The starting design was a helical minibinder of 90 residues, set against glycerol-3-phosphate dehydrogenase [NAD(P)+] from the Terrabacteria group.

Target sequence: MTRDRDAHATSPRSVSVLGAGAWGTTLAILAAEAGQRVTLVAHRESTASHLQRFQSHPTSLPGIMIPPSIEIAHIGQHLLRKADVAVVAVPTQKLRRSLEQVADILCNKVVVSAVKGLELGTLLRPSEVIASVVGAATRIAVLSGPNLSSEIAMGRPATTVLASSPAELADNLVELFHSRRFRVYVSDDVIGVEFGGALKNIIAIGAGIADGLEAGDNAKAAFMTRGIAEITRLGVACGARPLTFAGLSGIGDLMATCESPLSRNYRVGFALSQGTPLVDILESMHEVAEGVATTNAARELARRRGVDLPIVDQMYRVLFEGASPGEAIERLMERDPKHELRDFAPGQSDHKS

Starting binder: MLEEFFELAESIDDEEVREIAEEERDELESALEELRRYNEKSKNKLSAQEIVEILMVEVLAFLALFEASKGVSPEVVNEKIEEILRKIRR

Predicted structure:
């Protein structure tokens, strides 16, 4: 009689991370630190070869060495077949095509989406795209929180939310990532967690604009408060629970993102305020700023649902219609009844009427 | 409906939540008007509870940003918001 049949209860899981950008690489590092057997999967052979040779990602995660315990593969090598769990960390607008390459492999696996955005055209949340491509019966959890890739990859502590409906799947998946430095909380509001993570990127662009125009801390805070209120209204119109937006995947994520010059969306907004054309900004960036496409998708979704989103409307005009960032801020202040809220901010005397 | 919101704010028994709610009364009225208009034309109407909670999210956003402006760490801010959310759930 063997006595070693309980090894599975203490054994690491096999985790494949689809998408070898900054966030996908960071998630692979976190899963390896949590004790999992990790494969990081790149979509381009050149990326896979570079990562295999150098164990580094100098443009996306400068100064970060990828632990040698993490196996690096190209998506065409089918190593994903060995995975117990697939973590998806690709740009939103590439998600469908990426999944189509591996749909037959994923159909009986647990899938964790770490994608923050809405698909153009369909307006679907990433979990909905996964279900539509892989199959309606796919077990899907979503991961979102106040997570800046470079800070986490450098070893700084962070917190995140893992959501599934029902929550039991997410409960089971906590140990994939949880450690002393990376705390994972569970939610059963998949819709709210996904919308919080996606829509806050729109507000992050606006926060960068506000800082680049030197609008001041009170105006920026009023803008961000209004922004959270807007994304909450849209999310709830789409089936989210309202209080989810007050948590880590809502207010918490927005605060972290809007206060960091490392945020790609914030940097887009800042550069726009300085007069740089959007096309030049995007050409200079090595990774996608999700808020740009998400502004377009969110505006259309709000129109279809009958939800009024003044901030999203002005961001759309700045990003896609050539509107001046300064004029956009002025129009928001004309519509924003929060002038009196500035009296609440410490140290400010503002009597605008 | 705004009366129901202020009853919730009082039940939380947090001075900052009450102060923000009173200072933001005009804003909360405006937000409530927008939600009523949404409900008039929507097939999937928001419940009274959902409306009250949406208004509370706006107040909690203001509180979080106010605490952050005083230099309070994100961890402490997030813990404070979570404590308030637990009181709402009771």

The binder's third helix lay along a largely nonpolar surface of the target. Binder Val57 rested on target Thr232, Leu243 and Phe245, and binder Ala61 on target Thr225, Ile228 and Ile251. On one flank, the fourth helix covered target Leu243, Ala246, Leu248 and Met255. On the other, the second helix and the following loop met target Arg233, Val236 and Ala237. All structures and binding changes described here were computed, not measured.

The first step introduced Leu35→Phe and Ala61→Gly into the binder. With these in place, the target was predicted to be engaged less well than by the starting design, which remained the current lead. Phe35 leaned on target Arg233 as leucine had, but Gly61 hardly reached target Thr225, Ile228 and Ile251, and the binder shifted. Losing a methyl group probably left a gap, and glycine also tends to weaken helices, though neither replacement was tested alone.

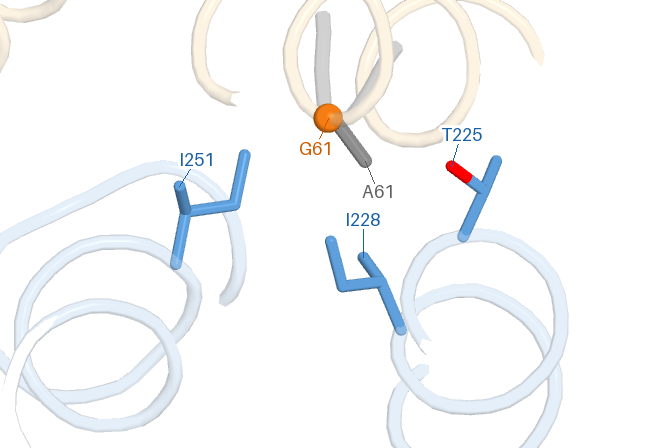
Binder Ala61→Gly, with the old residue in gray, the new in orange, and target Thr225, Ile228 and Ile251 in blue. Only one of the repeated predictions is pictured each time, with dashes for its possible hydrogen bonds; only those that persist from model to model count as bonds in the text.

The next step paired Glu27→Gln with Val57→Ser. A binder acquiring these was expected to form a less stable complex, and they were dropped. Gln27 removed a negative charge near target Asp336 but gave up contact with target Lys338. Ser57 only grazed the patch that valine had covered. A small polar side chain on this greasy surface plausibly cost more than any relief of repulsion returned.

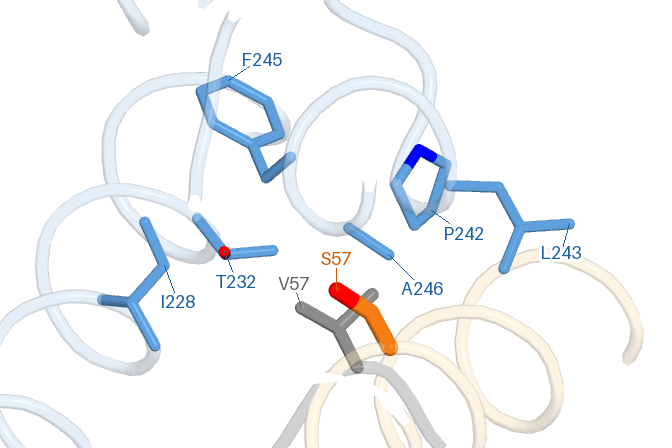
Binder Val57→Ser beside target Thr232, Leu243 and Phe245.

Once Asn78→Ile and Leu85→Trp were made, the modelled interaction was severely undermined, so the current lead stood. Ile78 kept the contact with target Leu248 and added Gly247 and Gly252. Trp85 held on to target Leu243 but lost Ala246. The bulky indole may have fitted poorly where leucine had spanned both residues, although the isoleucine could also have contributed.

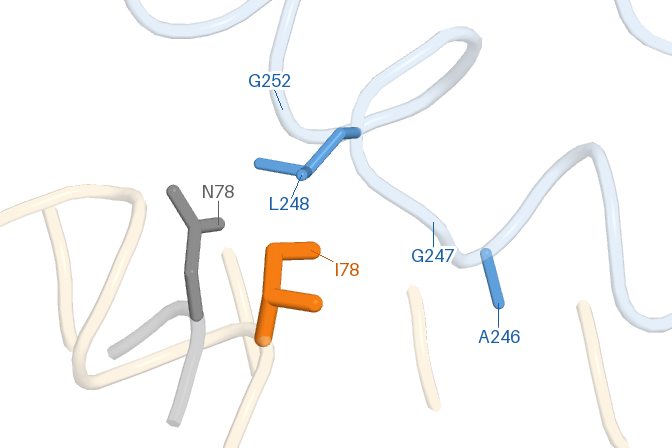
Binder Asn78→Ile near target Gly247, Leu248 and Gly252.

Predicted binding after Leu35→Asp and Val57→Ala was worse than that of the current lead, and neither was kept. Asp35 turned a packing contact with target Arg233 into a salt bridge, while Ala57 merely brushed target Thr232 and Leu243 and no longer met Phe245. Alanine, unlike serine, is nonpolar, so the two steps together suggested that position 57 needed valine's bulk.

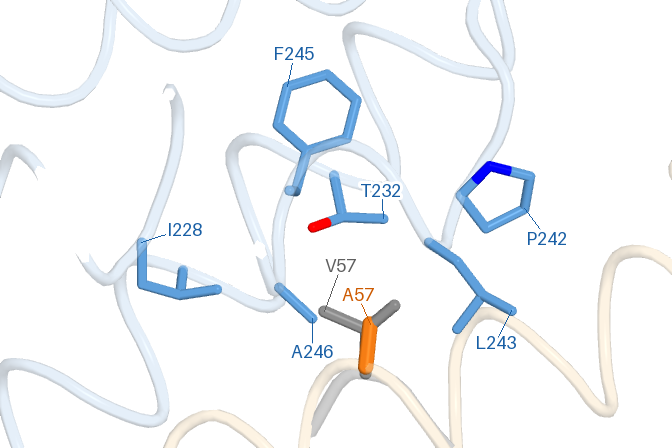
Binder Val57→Ala with target Thr232, Pro242, Leu243 and Phe245.

With Glu34→Asp and Leu46→Tyr in place, the target was predicted to be engaged better, and this variant became the current lead. The shorter Asp34 lost the salt bridge to target Arg233 and found no lasting partner. In the binder's loop, however, Leu46 had touched only target Val236, whereas Tyr46 lay against Arg233, Val236 and Ala237 and hydrogen-bonded to the Arg233 backbone. Tyrosine offers both a broad ring and a polar tip, which made it the likelier source of the gain.

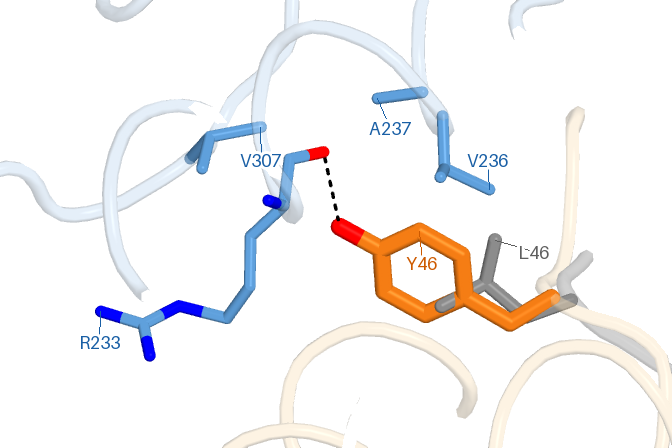
Binder Leu46→Tyr among target Arg233, Val236, Ala237 and Val307.

The following step added Leu65→Ile and Leu85→Phe to that design. The complex was computed to be less stable, and both were set aside. In the current lead, Leu65 touched target Met224 and Thr225, and isoleucine reached Ala221 as well. Phe85, like tryptophan before it, retained target Leu243 but lost Ala246. The repeated loss hinted that aromatic rings suited position 85 less well than leucine.

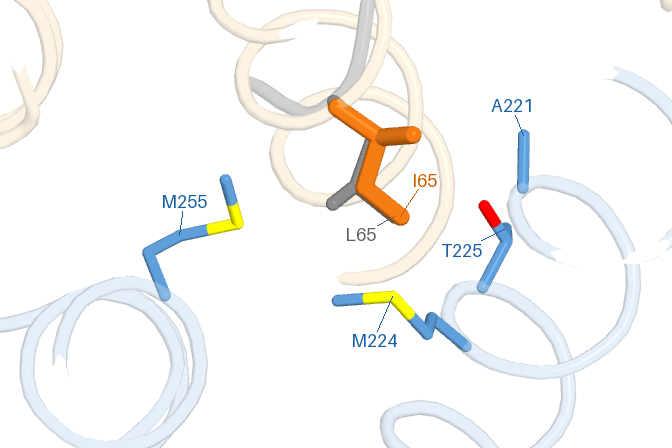
Binder Leu65→Ile facing target Ala221, Met224 and Thr225.

Once Tyr46→Arg and Glu53→Lys were introduced, the predicted interaction was greatly weakened, and the pair was discarded. Arg46 kept only target Val236, losing the backbone hydrogen bond and the contacts with Arg233 and Ala237. Lys53 sat on target Pro242 and Leu243 as glutamate had, but the binder as a whole moved. Besides removing the tyrosine's grip, this step put positive charge near target Arg233, which may have repelled it.

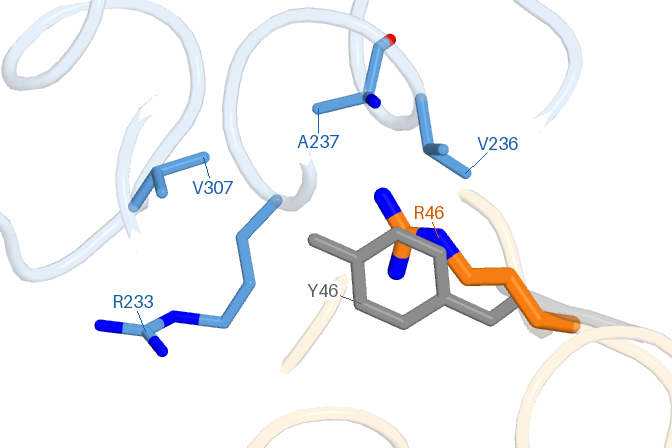
Binder Tyr46→Arg next to target Arg233, Val236 and Ala237.

After Glu24→Gln and Ala61→Arg, modelled binding was far worse than that of the current lead, which was retained. Position 24 had no consistent target contact in either form. Arg61 formed a hydrogen bond to target Thr225 but lost Ile228. The binder changed position, and its Val57 came away from target Thr232 and Phe245. Arginine was probably too large and too polar for a site that had accommodated a methyl group.

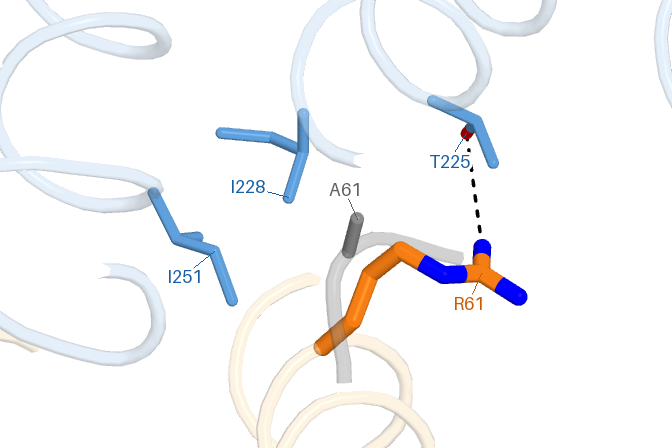
Binder Ala61→Arg amid target Thr225, Ile228 and Ile251.

With Glu23→Gln and Arg25→Ala in place, the target was predicted to be engaged much more poorly, and neither replacement went forward. Glu23 had made a backbone hydrogen bond with target Arg342 and touched Lys352. Gln23 held neither contact, position 25 had no regular partner before or after, and the binder settled differently. Altered charge or helix stability may have mattered, but these peripheral contacts did not clearly explain so large a loss.

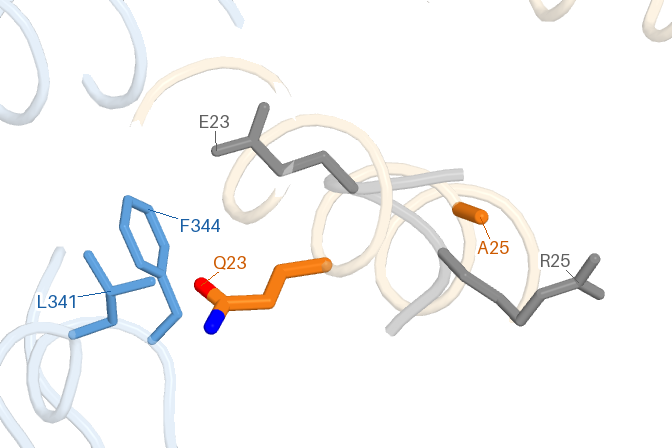
Binder Glu23→Gln and Arg25→Ala, with the earlier binder overlaid on the new pose and target Leu341 and Phe344 drawn.

Next came Glu22→Arg and Ala64→Met. If the binder acquired these, the complex was expected to be less stable, so the current lead stayed unchanged. Neither residue at position 22 held on to the target. Met64 kept alanine's contact with target Met255 and added Ile251, while binder Glu82 gained a hydrogen bond to the backbone of target Leu248. The contacts did not account for the decline, a reminder that touching more of the target need not help.

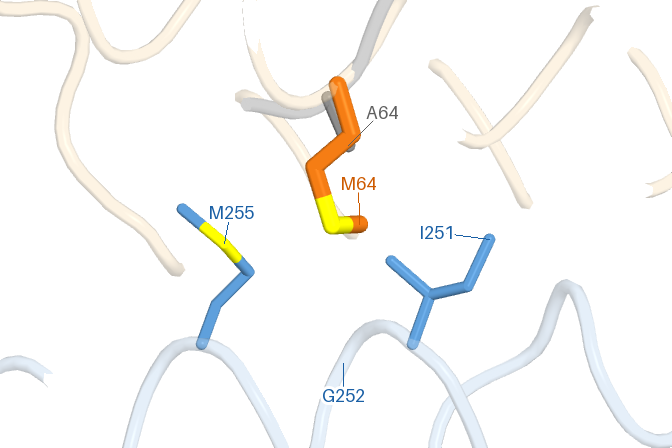
Binder Ala64→Met alongside target Ile251, Gly252 and Met255.

Once Ala64→Val and Leu65→Phe were made, the computed interaction was preserved at about the level of the current lead, and they were not adopted. Val64 added target Ile251 to its contact with Met255. Phe65 spread beyond target Met224 and Thr225 to Ala221, Ile228, Ile251, Leu254 and Met255, while binder Asn78 lost target Leu248. This region appeared to tolerate extra nonpolar bulk, though with no net benefit in this combination.

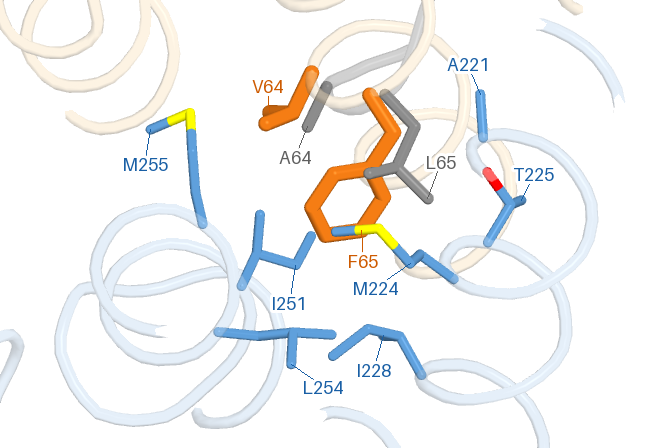
Binder Leu65→Phe and Ala64→Val with target Met224, Ile228, Ile251, Leu254 and Met255.

Predicted binding after Leu65→Met and Asn78→Met was better than that of the current lead, and both were carried forward. Met65 kept target Met224 and exchanged Thr225 for Ala221 and Met255. Where Asn78 had met only target Leu248, Met78 also lay across Gly247, Ile251, Gly252 and Met255. Flexible nonpolar chains can mould themselves to the shallow surface that glycines leave open. Isoleucine at position 78 had reached neither Ile251 nor Met255, but it had come with Trp85, so the comparison was imperfect and neither methionine could be credited alone.

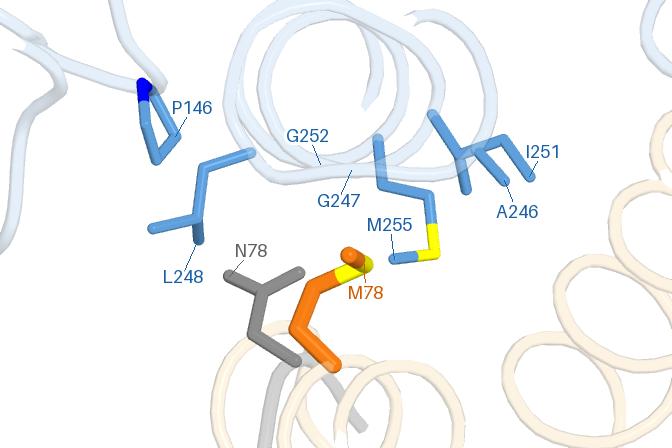
Binder Asn78→Met by target Gly247, Leu248, Ile251, Gly252 and Met255.

With Glu19→Gln and Glu53→Ala in place, the target was predicted to be engaged far less well, and the pair was rejected. Position 19 made no persistent target contact either way. Ala53 still touched target Pro242 and Leu243, yet the binder shifted and its Ile81 lost target Ala246. Both steps that removed Glu53 had moved the binder and fared very badly, suggesting a role for its charge that the contacts did not reveal, although each included another replacement.

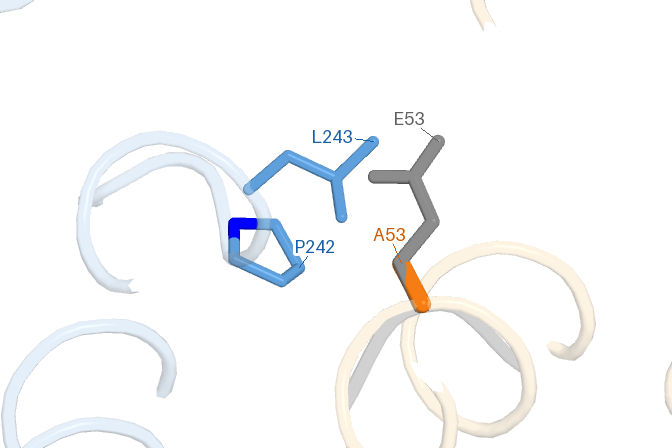
Binder Glu53→Ala opposite target Pro242 and Leu243.

The best design overall carried Glu34→Asp, Leu46→Tyr, Leu65→Met and Asn78→Met. It was predicted to bind better than the starting design, and its interface was modelled with confidence.

Final binder: MLEEFFELAESIDDEEVREIAEEERDELESALEDLRRYNEKSKNKYSAQEIVEILMVEVLAFLAMFEASKGVSPEVVMEKIEEILRKIRR

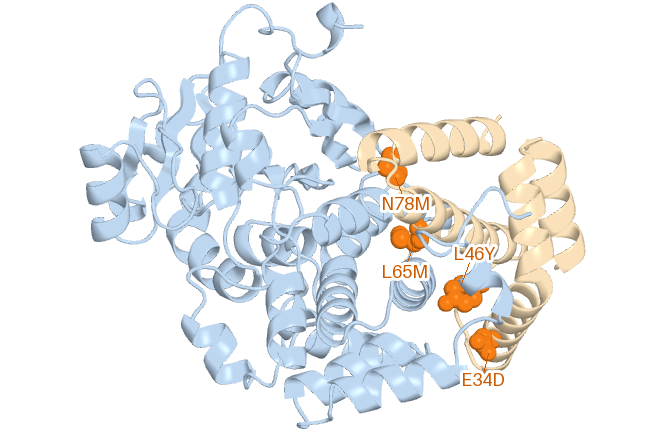
The whole final complex, with the target in pale blue, the binder in pale orange, and side chains that differ from the start as orange spheres.

Because replacements always came in pairs, the preferences of single positions remained inferences. The predictions favored a closely fitted nonpolar centre on the binder: valine at 57 against target Thr232, Leu243 and Phe245, alanine at 61 against target Thr225, Ile228 and Ile251, and leucine at 85 across target Leu243 and Ala246. Around it, they favored tyrosine at 46, bonded to the backbone of target Arg233, and flexible methionines at 65 and 78, converging on target Met255. They also favored keeping binder Glu53 and, more tentatively, Glu23, whereas the salt bridge from binder Glu34 appeared dispensable. The binder changes they argued against were shrinking position 57, putting glycine or a long charged chain at 61, placing aromatic rings at 85, and introducing positive charge at 46 or 53.